The target is an SseB protein N-terminal domain-containing protein from Frankiaceae, possibly a single domain of it: MERELLTPSGQGDRGDADETLRAALVSRDEPAVAAALAGARVFVAIEARLVETDGDTGAEKTSEMVLVTLRVPSGATAIPAFSSVEALARWRRAARPVPVPGRLLGAEAVRAGHRAIVLDIAGPVMATIDGDLLRQLAAA

The starting binder is a nanobody, numbered sequentially along its chain: EVQLQASGGGLVQAGGSLRLSCAASRSLSGTFGSGWYRQAPGKQRELVASIFIPAYQYYPDSVKGRFAISRDNAENTVYLQMNSLKPEDTAVYYCNTFTFSGQRFWGQGTQVTVSS

Every structure and change in binding described here is a computed prediction, unconfirmed by measurement.

## Variant 1: F52I, N96V and F100L

The way I read the prediction, F52I in CDR2 with N96V and F100L in CDR3 is a loss for binding. The swaps remove two aromatic rings and an amide, but neither binder is placed reliably on the target, so contacts cannot explain the loss. The starting binder remains the running best.

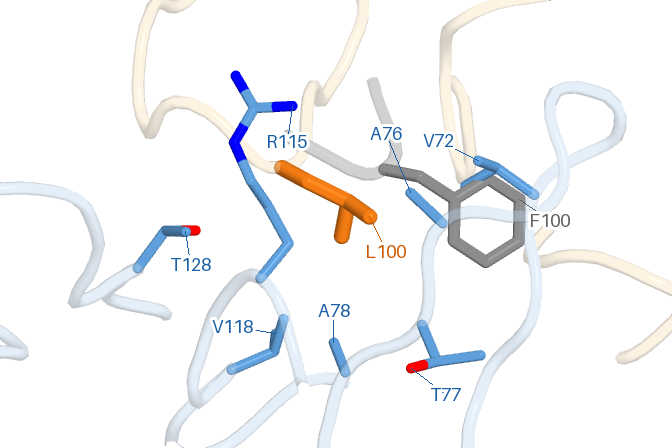
F100L, with the old binder laid onto the new pose, near target Val72, Thr77 and Arg115 (old side chain gray, new orange, target blue). Throughout, dashed lines are the polar contacts of just the one model drawn; a bond that most other predictions lack is treated as absent in the text.

## Variant 2: P54I and Y56F

The P54I and Y56F variant is predicted to bind about as well as the running best. These CDR2 swaps remove a proline's backbone constraint and a tyrosine's hydroxyl. The binder's placement remains uncertain, and neither is kept.

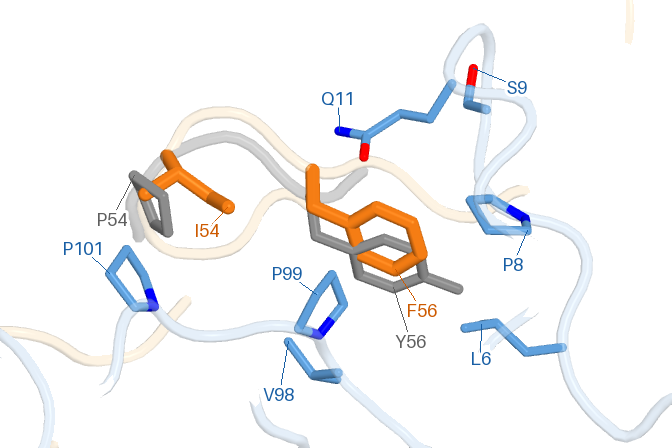
Y56F and P54I with target Pro8, Val98, Pro99 and Pro101.

## Variant 3: G30A and S50V

Computed for G30A in CDR1 with S50V in CDR2: weaker binding to the target. Both add nonpolar bulk at small residues, but without a trustworthy model of the complex, the cause is unclear. Both are dropped.

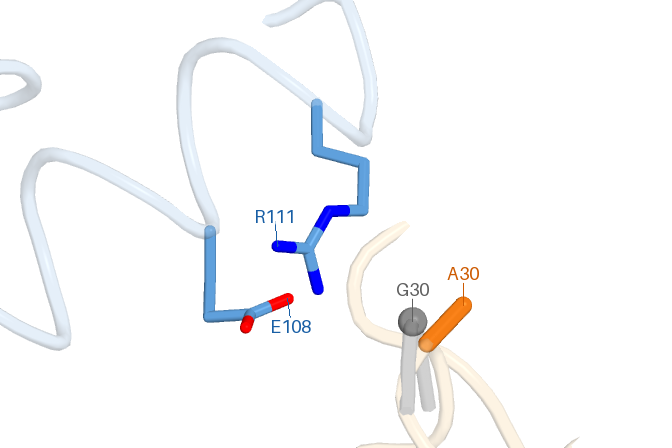
G30A with target Glu108 and Arg111.

## Variant 4: N96F

What N96F does to predicted binding, relative to the running best, is reduce it. A large ring replaces a small amide at the base of CDR3. There are still no dependable contacts to interpret, and the binder keeps Asn96.

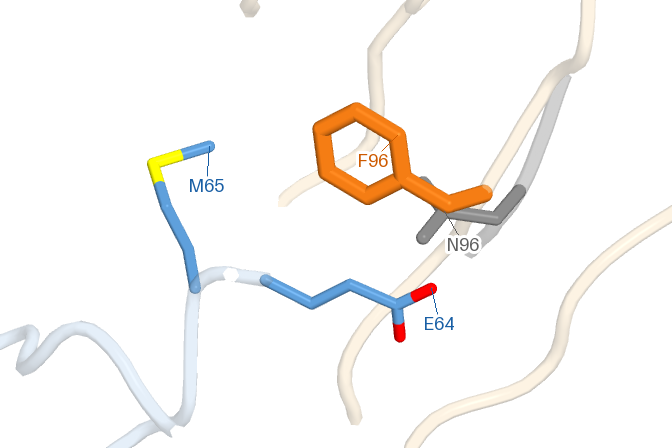
N96F with target Glu64 and Met65.

## Variant 5: Q57F

With Q57F in place in CDR2, the target is predicted to be engaged about as well as by the running best. Gln57 had no reliable placement, and the new ring only grazes target residues Leu6 through Ser9. Such light contact probably buries little surface, and the swap is not kept.

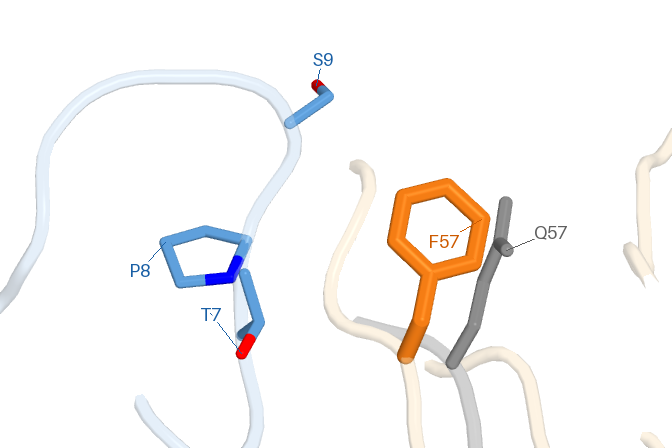
Q57F with target Thr7, Pro8 and Ser9.

## Variant 6: G102N

The way I see it, G102N in CDR3 is a large gain for predicted binding. Where the glycine version had no settled position, Asn102 packs against target Leu67 and hydrogen-bonds to its backbone.

Leu67 lies in a strand, and an amide is a good partner for a strand's exposed backbone groups. Because hydrogen bonds are directional, this one may help fix the binder's orientation; replacing glycine may also steady the loop. This variant becomes the running best.

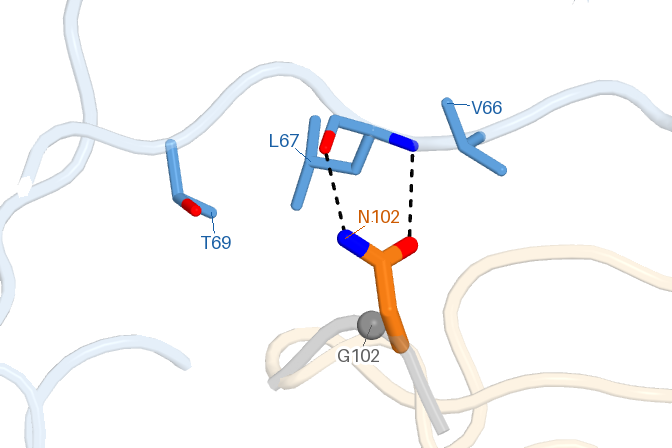
G102N with target Val66, Leu67 and Thr69.

## Variant 7: P54G and Y56V

The P54G and Y56V variant is a stronger predicted binder than the running best. Binder Pro54 rested on target Pro101, whereas Gly54 only brushes target Pro99. Val56 keeps the tyrosine's contacts with target Val98 and Pro99 but gives up Pro8.

Elsewhere, binder Phe52 gains packing on target Met65, while binder Arg45 and Trp106 leave target Thr62 and Glu64, respectively. A smaller, more flexible CDR2 may settle better against the target, though neither swap can be credited alone. Both are carried forward.

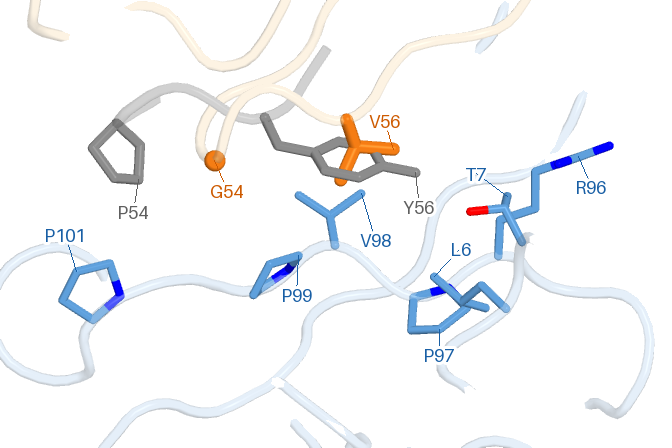
Y56V and P54G with target Val98, Pro99 and Pro101.

## Variant 8: I53H, F98L and S101G

Computed for I53H in CDR2 with F98L and S101G in CDR3: tighter binding to the target. The swapped positions keep their partners. His53 packs on target Leu104 as isoleucine did, Leu98 skims target Met65 to Leu67, and Gly101 skims target Ala112 and His114.

The differences lie elsewhere. Binder framework residues Tyr37 and Gln44 gain hydrogen bonds to target Glu64 and Thr53, respectively, and binder Phe100 reaches target Val100. Binder Val56, Tyr58 and Arg104 lose packing on target Pro99, Arg96 and Glu64, in that order. The gain may come from this overall adjustment, and all three swaps enter the running best.

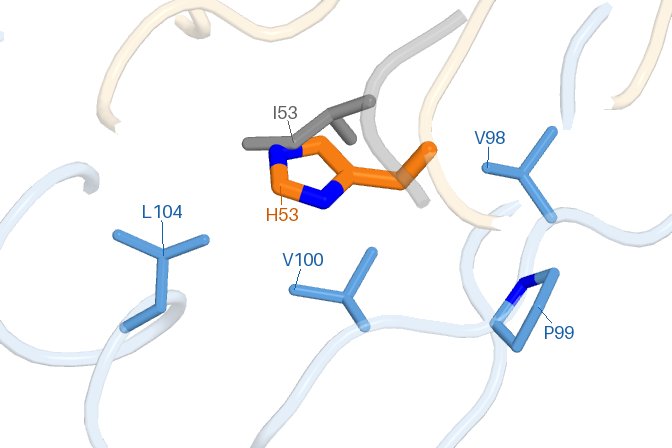
I53H with target Val98, Pro99, Val100 and Leu104.

## Variant 9: G101Y

What G101Y does to predicted binding is reduce it. Tyr101 packs against target Ala112 and His114, which glycine hardly reached, but the hydrogen bond from binder Gln44 to target Thr53 disappears. The ring may nudge the binder out of place, so extra local contact need not improve the whole interface. Gly101 stays.

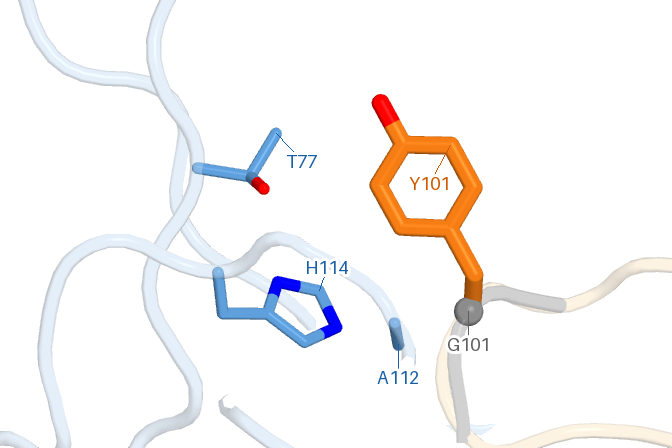
G101Y with target Thr77, Ala112 and His114.

## Variant 10: F52W, G54L and R104Q

With F52W, G54L and R104Q in place, the target is predicted to be engaged worse than by the running best. Trp52 covers the same target residues as phenylalanine: Ile46, Met65 and Val98. Leu54 packs on target Pro99 but loses the backbone hydrogen bond that Gly54 makes to target Ser9 in the running best. In CDR3, neutral Gln104 still bonds to the target's Met65 backbone but cannot keep arginine's salt bridge with Glu64.

The whole binder shifts: its Tyr37 trades target Glu64 for the Met65 backbone, and its Gln44 loses the bond to Thr53. Added bulk and lost charge are both plausible causes, and none of the swaps is kept.

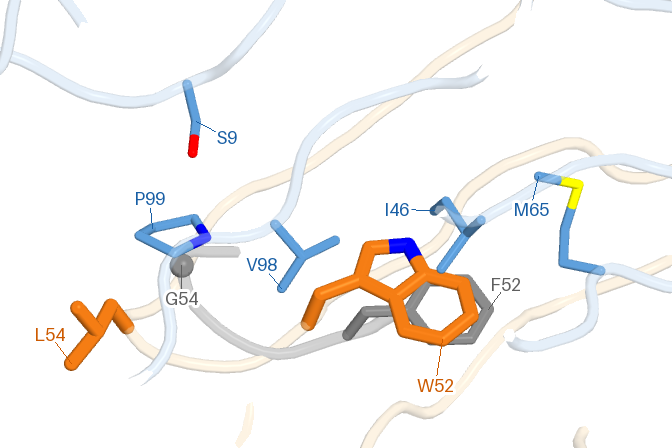
F52W and G54L with target Ser9, Ile46, Met65, Val98 and Pro99.

## Variant 11: H53D

As I read the prediction, H53D is a large loss for binding. His53 lay against target Leu104, while Asp53 makes only glancing contact with target Val98 and Pro99. A carboxylate is costly to strip of water, and these nonpolar neighbours offer nothing to pair with its charge, which likely explains the drop. His53 stays.

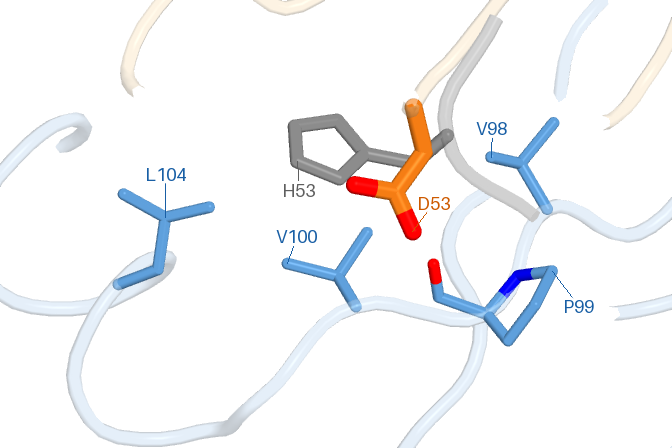
H53D with target Val98, Pro99, Val100 and Leu104.

## Variant 12: H53P

The H53P variant is essentially no different from the running best in predicted binding. Pro53 also leaves target Leu104, but packs on target Val98 and Val100 instead. Binder Gln44 and Arg104 add packing on target Glu60 and Glu64.

Comparing this with aspartate suggests that position 53 needs an uncharged side chain able to pack nearby, more than it needs Leu104 specifically. The swap is not kept.

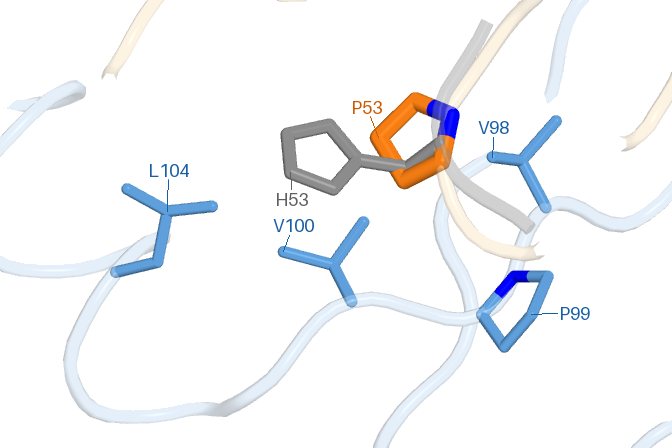
H53P with target Val98, Pro99, Val100 and Leu104.

## Variant 13: G30S, G54E and N102D

Computed for G30S, G54E and N102D: much weaker binding to the target. Ser30, like glycine, only skirts the target helix around Leu104 and Glu108. Glu54 loses the bond to target Ser9 and finds no lasting partner. Asp102 retains asparagine's contacts with target Leu67 and even adds a salt bridge to target Arg49.

Meanwhile, binder His53 moves from target Leu104 to Pro101, and binder Phe100 loses target Ile79. The new salt bridge does not rescue the combination. Unpaired Glu54 is a reasonable suspect, but its effect is not isolated, and all three swaps are dropped.

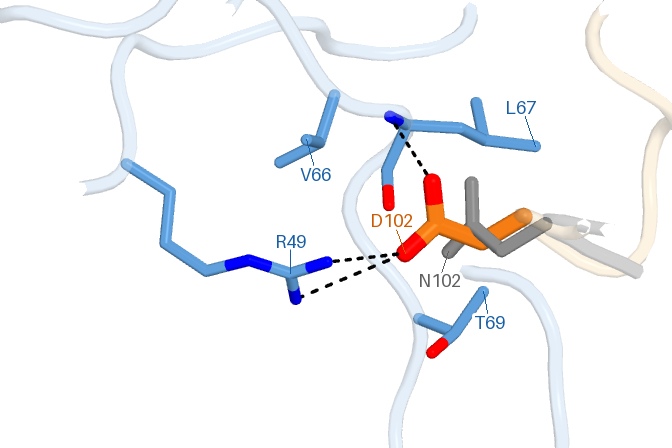
N102D with target Arg49, Val66, Leu67 and Thr69.

## Variant 14: F32L and F100W

What F32L with F100W does to predicted binding is weaken it. In CDR1, Phe32 spanned target Val44, Ile46, Leu67 and Val98; the smaller leucine reaches only Ile46 and Leu67. In CDR3, Trp100 gains target Val44 but loses Leu67 and Ile79.

Hydrogen bonds from binder Tyr37, Gln44 and Gln57 also vanish, though His53 gains one to the target's Pro99 backbone. Both new side chains are hydrophobic, so shape probably matters on this surface too. Both phenylalanines stay.

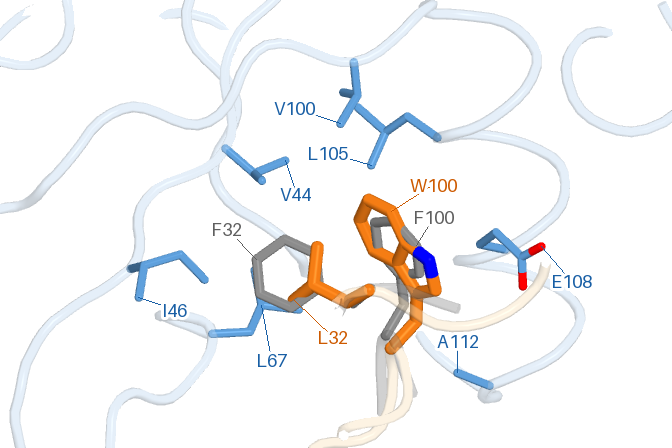
F100W and F32L with target Val44, Ile46, Leu67, Val100 and Leu105.

## Variant 15: G54E, F100L and N102F

With G54E, F100L and N102F in place, the target is predicted to be engaged far worse than by the running best. The binder no longer has a credible placement. The swaps alter the residue that bonded to target Ser9, shrink the ring that lay between target Leu67 and Leu105, and remove the amide that bonded to Leu67's backbone. Any of these could contribute, and none is kept.

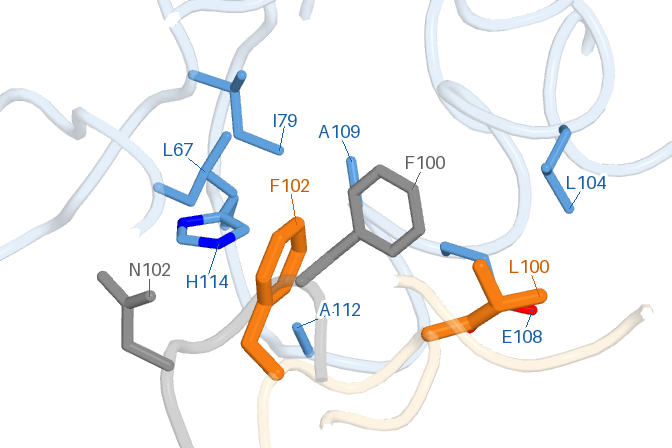
F100L and N102F, with the variant laid onto the earlier design's pose, near target Leu67, Ile79 and Glu108.

## Variant 16: G54Y

The way I see it, G54Y is a loss for predicted binding. The backbone hydrogen bond to target Ser9 gives way to a faint touch, and neighbouring binder His53 moves from target Leu104 to Pro101. This lone swap suggests that glycine's small size or backbone freedom helps CDR2 fit, consistent with the losses in the Leu54 and Glu54 combinations. Gly54 stays.

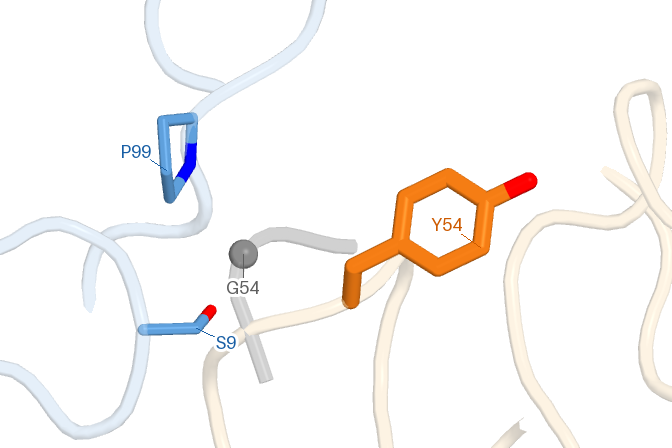
G54Y with target Ser9 and Pro99.

## Variant 17: F52Y and F100L

The F52Y and F100L variant is a much weaker predicted binder than the running best. Tyr52 keeps target Ile46 and Val98 but loses Met65. Leu100 keeps target Leu67, Glu108 and the backbone bond to His114, but no longer reaches Ile79, Val100 or Leu105. Binder Gln44 again loses its bond to target Thr53.

Leucine probably underfills this hydrophobic patch, and tyrosine's hydroxyl may suit its nonpolar surroundings poorly. Their separate costs are unknown, and both are dropped.

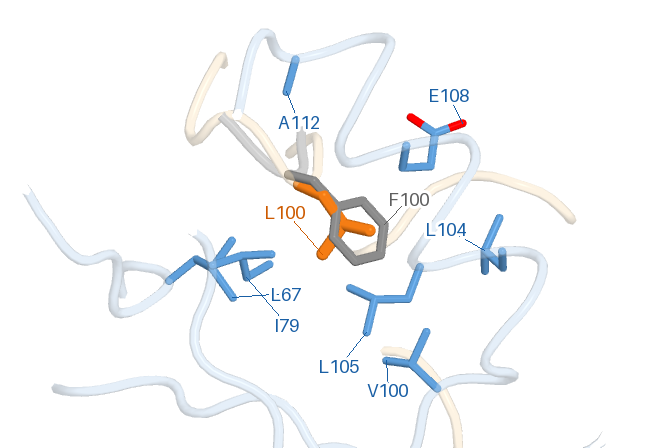
F100L with target Leu67, Ile79, Val100, Leu105 and Glu108.

## Variant 18: Y59F

Computed for Y59F in CDR2: essentially unaltered binding to the target. Neither ring makes lasting contact with the target, so the hydroxyl appears to matter little to the interface. Tyr59 stays.

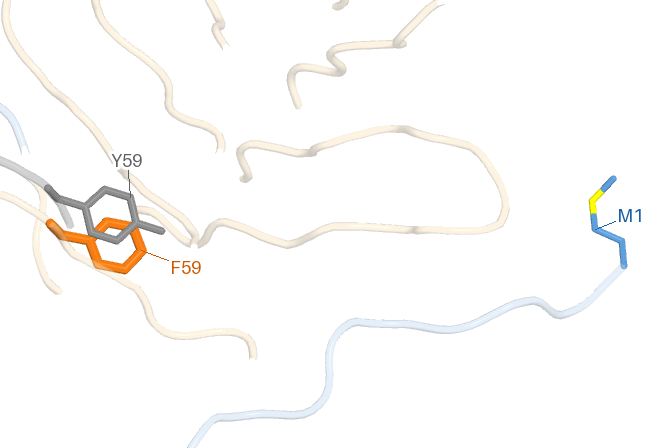
Y59F with target Met1.

## What the predictions favor

The overall best is variant 8, which carries I53H, P54G, Y56V, F98L, S101G and G102N. It has a confidently modelled interface and is predicted to bind far better than the starting binder.

Its sequence is: EVQLQASGGGLVQAGGSLRLSCAASRSLSGTFGSGWYRQAPGKQRELVASIFHGAVQYYPDSVKGRFAISRDNAENTVYLQMNSLKPEDTAVYYCNTLTFGNQRFWGQGTQVTVSS

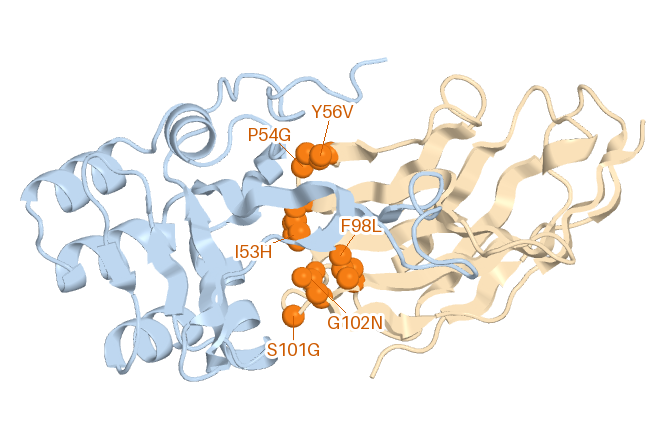
The whole final complex, with the target pale blue, the binder pale orange and side chains that differ from the start as orange spheres.

The predictions favor aromatic packing on the target's hydrophobic surface. Binder Phe32 and Phe52 share target Ile46 and Val98, while binder Phe100 spans target Leu67, Ile79, Val100, Leu105 and Glu108. Variants replacing these rings all fare worse, although each also contains other swaps.

They also favor well-placed polar partners for the target's Glu64 to Leu67 strand. Binder Asn102, bonding to the Leu67 backbone, has the clearest individual support. In the model, binder Arg104 pairs with Glu64 and the Met65 backbone, and binder Tyr37 also bonds to Glu64. Further hydrogen bonds link binder Gln44 to target Thr53, and the backbones of binder Gln57 and Phe100 to target Arg96 and His114.

Around these anchors, the predictions favor an uncharged packing residue such as histidine or proline at binder position 53, a compact valine at 56, and glycine at 54 and 101. They argue against bulky side chains at those glycines, a smaller side chain at 100, and negative charge at 53 and probably 54.